Interviewer: The target is LYR motif-containing protein 2 from Noctuoidea: MSTKLPKKTLHLKQFLLRQEVLKLYRDIFRTLRHVKDEANKAEMADWARIDFKNNMHETDEATIKNMLHYGKKSLKDLQQLTGYTKKS

The starting nanobody, numbered sequentially along its chain, is: QVQLQESGGGLVQAGGSLRLSCTTSGFTSSLYPMSWFRQAPGEEREFVGAIGWLFGSTYYADSVKGRFTISRDNAKNTFYLQMNSLKTEDTAVYYCAAGRSRSLSADGYDYWGQGTQVTVSS

Designer: All structures and effects on binding here are computed, not measured.

Interviewer: The first candidate is Arg100Val in the binder's CDR3, where arginine rests against target Glu43. What happens?

Designer: It is predicted to be neutral, so arginine stays. Valine makes no lasting contact, suggesting that the Glu43 contact adds little here.

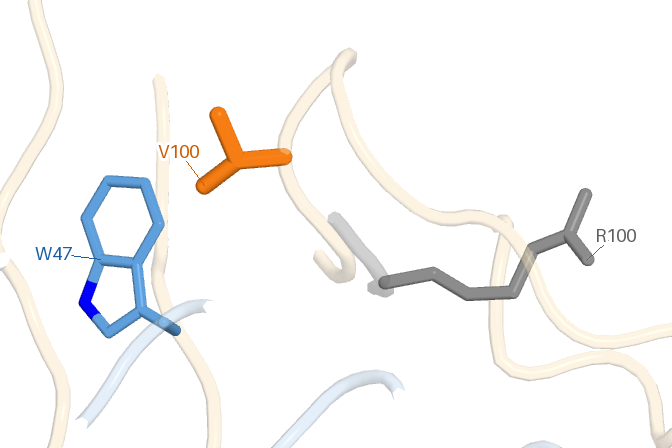
Arg100Val near target Trp47, with the old binder overlaid on the new pose, the old side chain gray, the new orange and target residues blue. Each close-up shows one of several predicted models, with close polar atoms joined by dashes; some don't hold up in repeat predictions, and the text doesn't count them.

Interviewer: In CDR2, Tyr59 touches target Trp47 and Asn54 and hydrogen-bonds to Asp51. What about Tyr59His?

Designer: Predicted affinity holds about level, and tyrosine stays. Histidine keeps none of those contacts, so they seem dispensable.

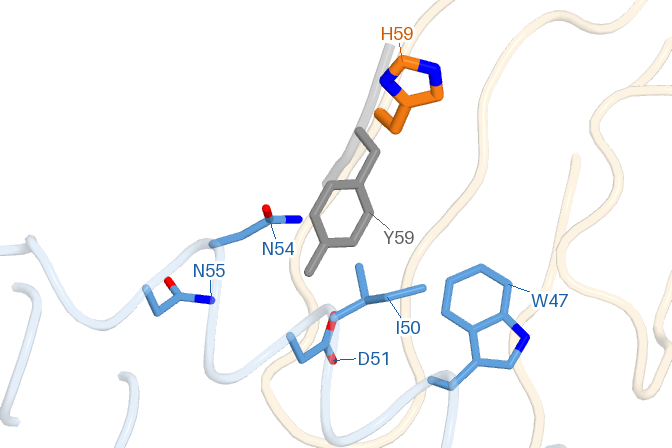
Tyr59His beside target Trp47, Asp51 and Asn54.

Interviewer: And Gly108Gln, at a CDR3 position with no regular target contact?

Designer: Computed binding is essentially unchanged, and it isn't adopted. Glutamine doesn't engage the target either, probably being too distant.

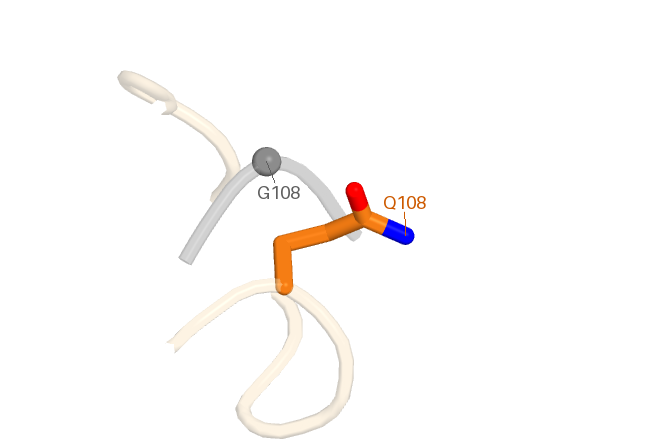
Gly108Gln, with no target residue close enough to draw.

Interviewer: What if Arg100Asn replaces the arginine lying against target Glu43?

Designer: That is predicted to be neutral, leaving the working design as it began. Asparagine also touches Glu43, so that contact apparently needs no positive charge.

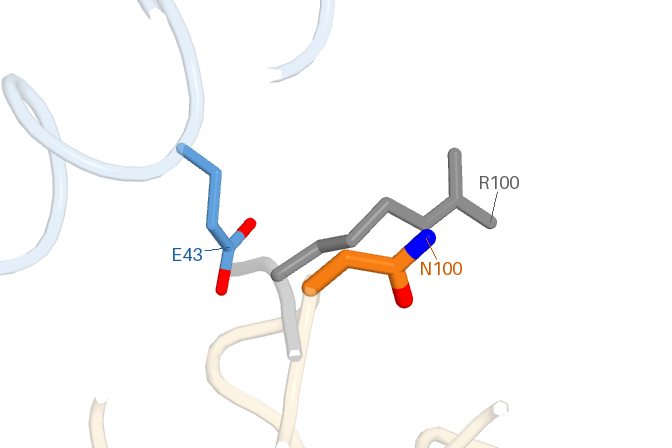
Arg100Asn beside target Glu43.

Interviewer: Pro33 in CDR1 sits against target Trp47. How does Pro33Ile fare?

Designer: It is predicted to strengthen binding and joins the working design. Isoleucine still meets Trp47, and its branched hydrocarbon may cover the ring better. Nearby hydrogen bonds shift too: binder Ser57 gains one to target Asp51, while binder Trp53 and Leu54 lose theirs to target Met44 and Asp51, respectively.

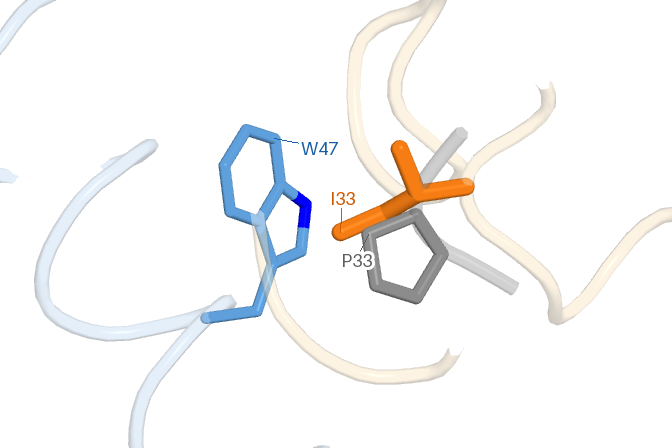
Pro33Ile beside target Trp47.

Interviewer: Binder Arg100 now touches target Glu43 and Met44. What does Arg100Lys do?

Designer: Predicted affinity falls, so arginine remains. Lysine trades those contacts for a hydrogen bond to target Asn40. Charge alone seems insufficient, though lost packing is an incomplete explanation, since valine was tolerated earlier.

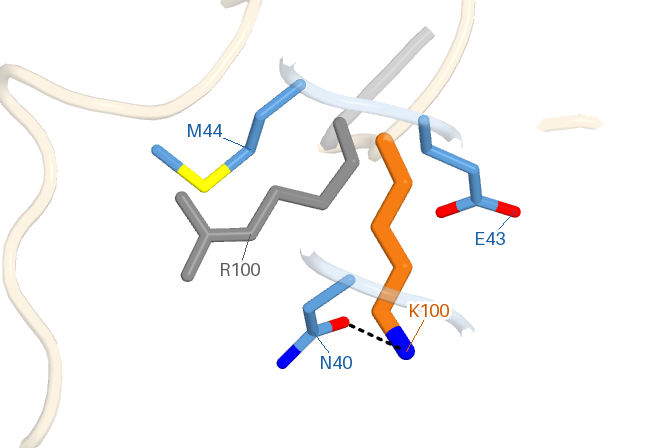
Arg100Lys among target Asn40, Glu43 and Met44.

Interviewer: Take Thr28Tyr, Leu54Ile and Phe55Tyr together. Thr28 in CDR1 has no stable contact. In CDR2, Leu54 lies against target Ile28 and Ala48, and Phe55 against target Leu24, Asp51, Phe52, Met67 and Gly71.

Designer: The combination is predicted to be deleterious and is dropped. Tyr28 reaches target Asp77 and Leu81, and Ile54 keeps leucine's packing partners. Tyr55 loses target Leu24 and Gly71 and hydrogen-bonds to the Val21 backbone. Its hydroxyl may displace the ring in a largely nonpolar pocket, but no single mutation can be blamed.

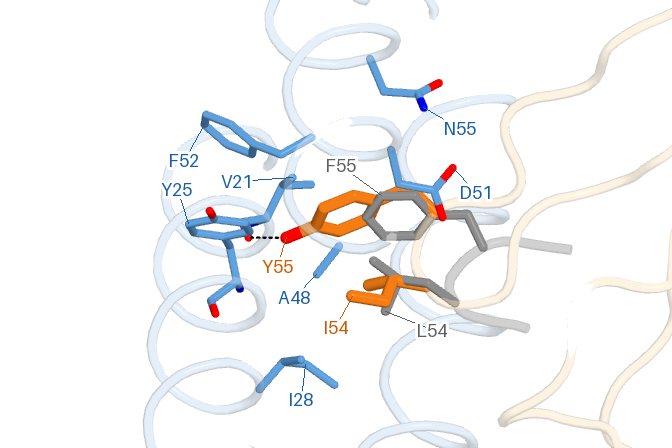
Phe55Tyr and Leu54Ile near target Val21, Ile28, Ala48, Asp51 and Phe52.

Interviewer: Trp53 in CDR2 contacts target Met44, Trp47 and Ser74. What about Trp53Phe?

Designer: Computed binding goes down, and tryptophan stays. Phenylalanine keeps the backbone hydrogen bond to Ser74 but no longer packs against it, and binder Leu54 loses its own bond to that serine. The larger ring probably fills this site better.

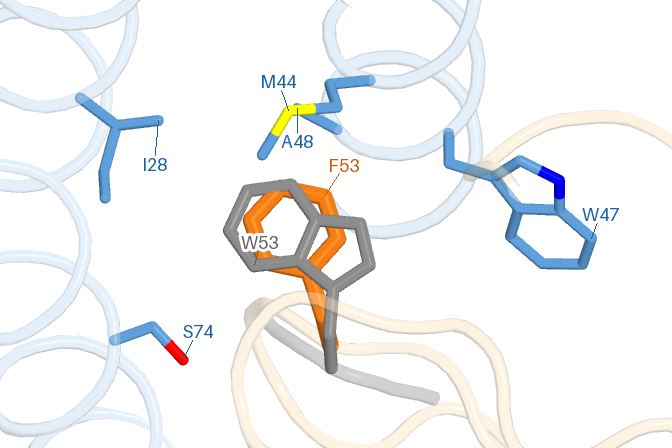
Trp53Phe among target Met44, Trp47 and Ser74.

Interviewer: And Leu31Ala, where the CDR1 leucine meets target Asp77, Leu78 and Leu81?

Designer: It is predicted to weaken binding and is set aside. Alanine only grazes target Met44, and is probably too short to reach the hydrophobic leucine patch.

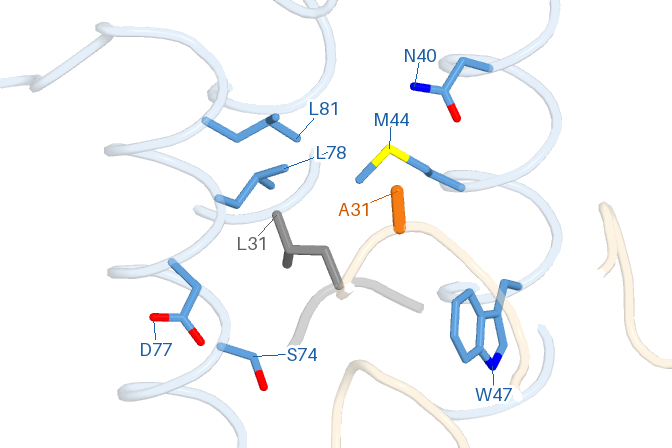
Leu31Ala near target Met44, Asp77, Leu78 and Leu81.

Interviewer: Binder Leu54 touches target Ile28 and Ala48, its backbone bonding to Ser74. What comes of Leu54Met?

Designer: Predicted affinity rises, and methionine enters the working design. It keeps those contacts, adds target Asp51 and Phe52, and forms a backbone-to-backbone hydrogen bond with Gly71. Its flexible nonpolar chain may settle further into the pocket.

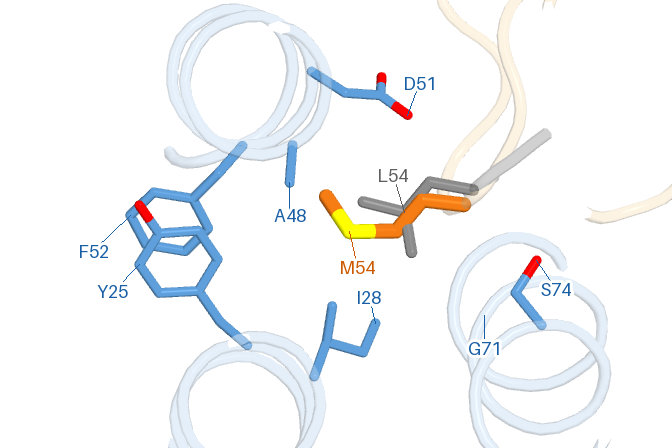
Leu54Met among target Ile28, Ala48, Asp51, Phe52 and Gly71.

Interviewer: Next, Met54Leu reverses that, alongside Thr28Asn and Arg102Lys. Binder Thr28 currently touches target Asp77, and Arg102 in CDR3 touches target Trp47.

Designer: Together they are predicted to boost binding, and all carry forward. Lys102 lies against target Asp46 and Ile50, forming a salt bridge with Asp46. Leu54 keeps methionine's packing partners without the Gly71 bond, and Asn28 just brushes Asp77. The new charge pair is a plausible cause, but it isn't tested alone.

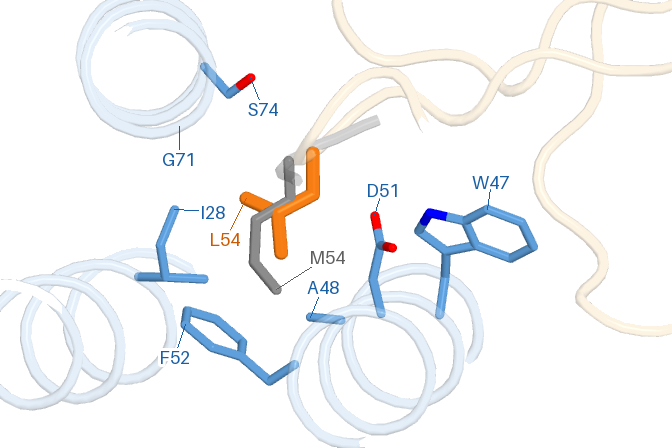
Met54Leu among target Ile28, Ala48, Asp51 and Phe52.

Interviewer: What about Ile33Pro, Arg100Phe and Lys102Arg? Ile33 meets target Trp47, Arg100 meets target Asn40, Glu43 and Met44, and Lys102 holds that salt bridge.

Designer: Computed binding drops sharply, and none is kept. Pro33 and Phe100 retain the same partners, but Arg102 only skims target Glu43 and Asp46. Losing the bridge and isoleucine's fit may both matter, though the effects can't be separated.

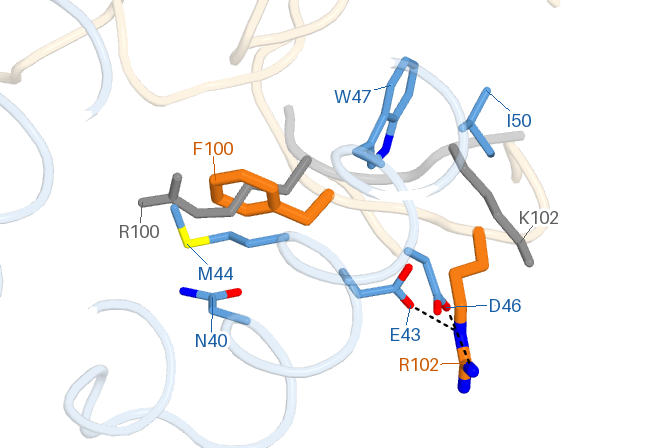
Arg100Phe and Lys102Arg near target Glu43, Met44, Asp46 and Ile50.

Interviewer: Another candidate combines Leu54Gln, Phe55Arg and Arg100Phe, changing the CDR2 pair around target Phe52 and the arginine beside target Glu43.

Designer: It is predicted to be strongly deleterious and is discarded. No reliable bound arrangement emerges, so contacts can't be read. Burying polar and charged groups in a hydrophobic pocket is one likely cost.

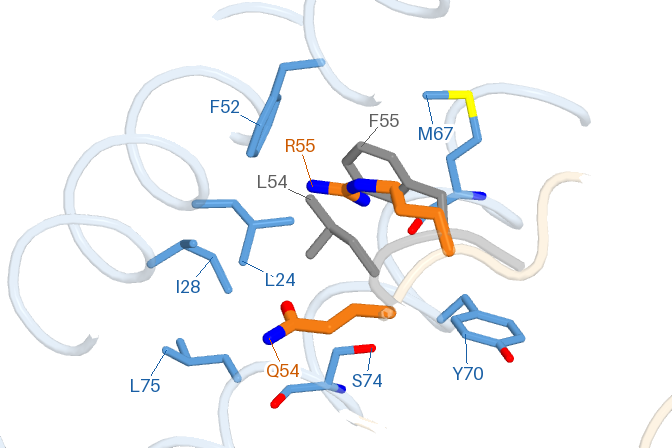
Leu54Gln and Phe55Arg overlaid on the earlier design's pose, near target Leu24, Ile28, Phe52 and Met67.

Interviewer: Binder Asn28 only brushes target Asp77. What does Asn28Ser do?

Designer: It is predicted to diminish binding, so asparagine stays. Serine has no persistent contact, and binder Arg100 leaves target Glu43, yet hydrogen bonds appear elsewhere. The contacts don't clearly explain this result.

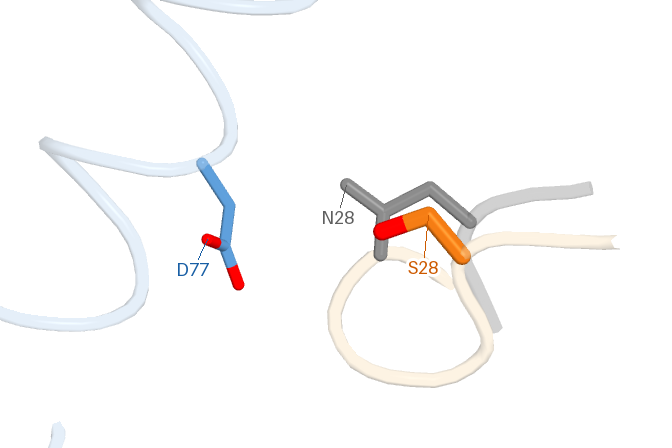
Asn28Ser near target Asp77.

Interviewer: And Arg100Lys in this working design, where arginine touches target Asn40, Glu43 and Met44?

Designer: Predicted affinity falls again, and arginine is retained. Lysine touches the same residues, so the contacts offer no clear reason.

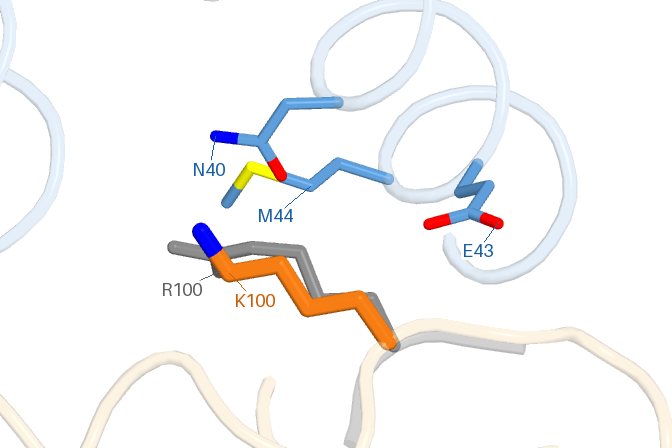
Arg100Lys beside target Asn40, Glu43 and Met44.

Interviewer: Binder Leu31 now meets target Met44, Asp77, Leu78 and Leu81. How about Leu31Ile?

Designer: It is predicted to weaken binding greatly, so leucine stays. Isoleucine keeps only Leu78 and Leu81, while binder Leu54 and Phe55 lose target Phe52 and Leu24, respectively. Branching nearer the backbone probably spoils the fit despite similar hydrophobicity.

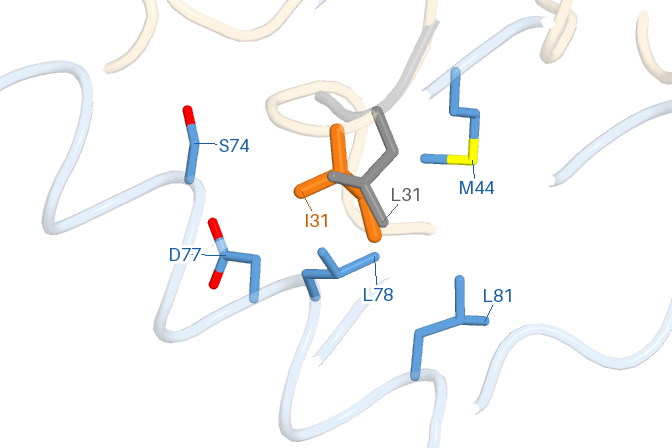
Leu31Ile among target Met44, Asp77, Leu78 and Leu81.

Interviewer: Consider Gly52Met, Trp53Tyr and Gly56Met in CDR2. Both glycines graze target Tyr70, Gly52 also grazes target Trp47, and Trp53 rests on target Met44, Trp47 and Ser74.

Designer: Computed binding goes down steeply, and the candidate is dropped. The complex can't be modelled with confidence. The glycines may provide room or backbone angles the loop needs, but the ring change could also contribute.

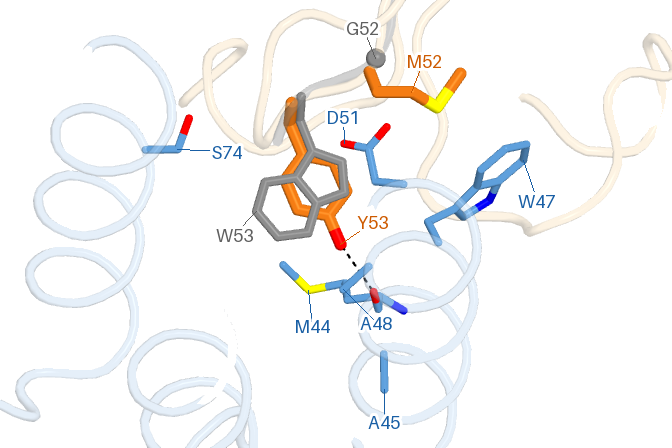
Trp53Tyr and Gly52Met near target Met44, Trp47, Asp51 and Ser74.

Interviewer: What about Asn28Lys, replacing the binder asparagine at the edge of target Asp77?

Designer: Predicted affinity falls a long way, so asparagine remains. Lysine forms no salt bridge or other steady contact. Binder Ser29 and Ser30 make new contacts with Asp77, while binder Trp53 loses target Trp47, hinting at a wider rearrangement.

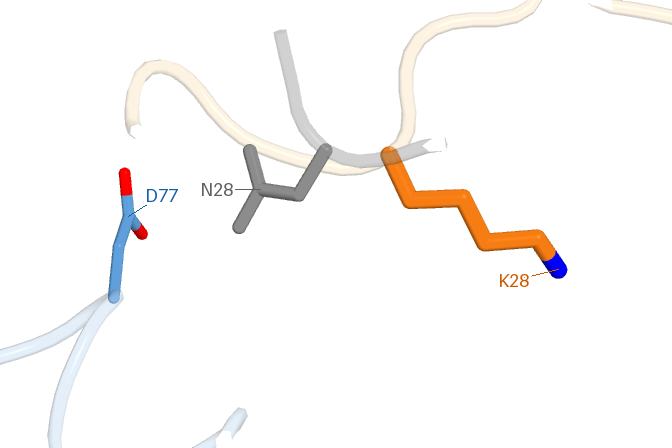
Asn28Lys near target Asp77.

Interviewer: And Arg100Phe, Ser103Asp and Ser105Thr in CDR3? Arginine touches target Asn40, Glu43 and Met44, while neither serine has a steady partner.

Designer: The set is predicted to be deleterious and isn't adopted. Phe100 loses Glu43, Asp103 and Thr105 find no partners, and binder Leu54 and Phe55 lose interactions with target Asp51. Swapping positive charge for negative near an acidic helix may hurt, though no mutation is isolated.

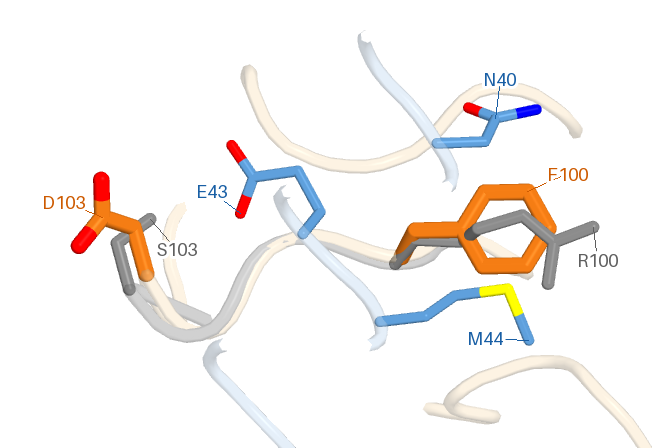
Arg100Phe and Ser103Asp near target Asn40, Glu43 and Met44.

Interviewer: Which design comes out best overall?

Designer: The one carrying Thr28Asn, Pro33Ile and Arg102Lys, with a confidently modelled interface and predicted binding far stronger than at the start: QVQLQESGGGLVQAGGSLRLSCTTSGFNSSLYIMSWFRQAPGEEREFVGAIGWLFGSTYYADSVKGRFTISRDNAKNTFYLQMNSLKTEDTAVYYCAAGRSKSLSADGYDYWGQGTQVTVSS

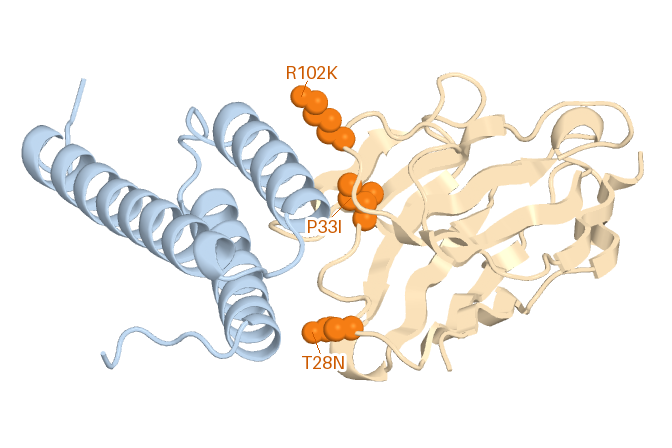
The whole final complex, with the target pale blue, the binder pale orange and side chains that differ from the start as orange spheres.

Interviewer: What does this target want from a binder?

Designer: The predictions favor a closely fitted hydrophobic core against its helices. In CDR1, that means leucine at 31 for target Leu78 and Leu81, and isoleucine at 33 for target Trp47. In CDR2, it means tryptophan at 53 against target Met44 and Trp47, leucine or methionine at 54 against target Ile28 and Ala48, and phenylalanine at 55 among target Leu24, Phe52 and Met67. That loop's backbone also hydrogen-bonds to target Ser74 and Asp51.

Around the core, they favor binder Asn28, Arg100 and probably Lys102, which pairs with target Asp46. Binder positions 59 and 108 tolerate the one substitution each receives. The predictions argue against shrinking or rebranching Leu31, a smaller ring at 53, serine or lysine at 28, and lysine at 100. Less certainly, because those mutations come in groups, they disfavor polar side chains at 54 and 55 and bulky replacements for the glycines at 52 and 56.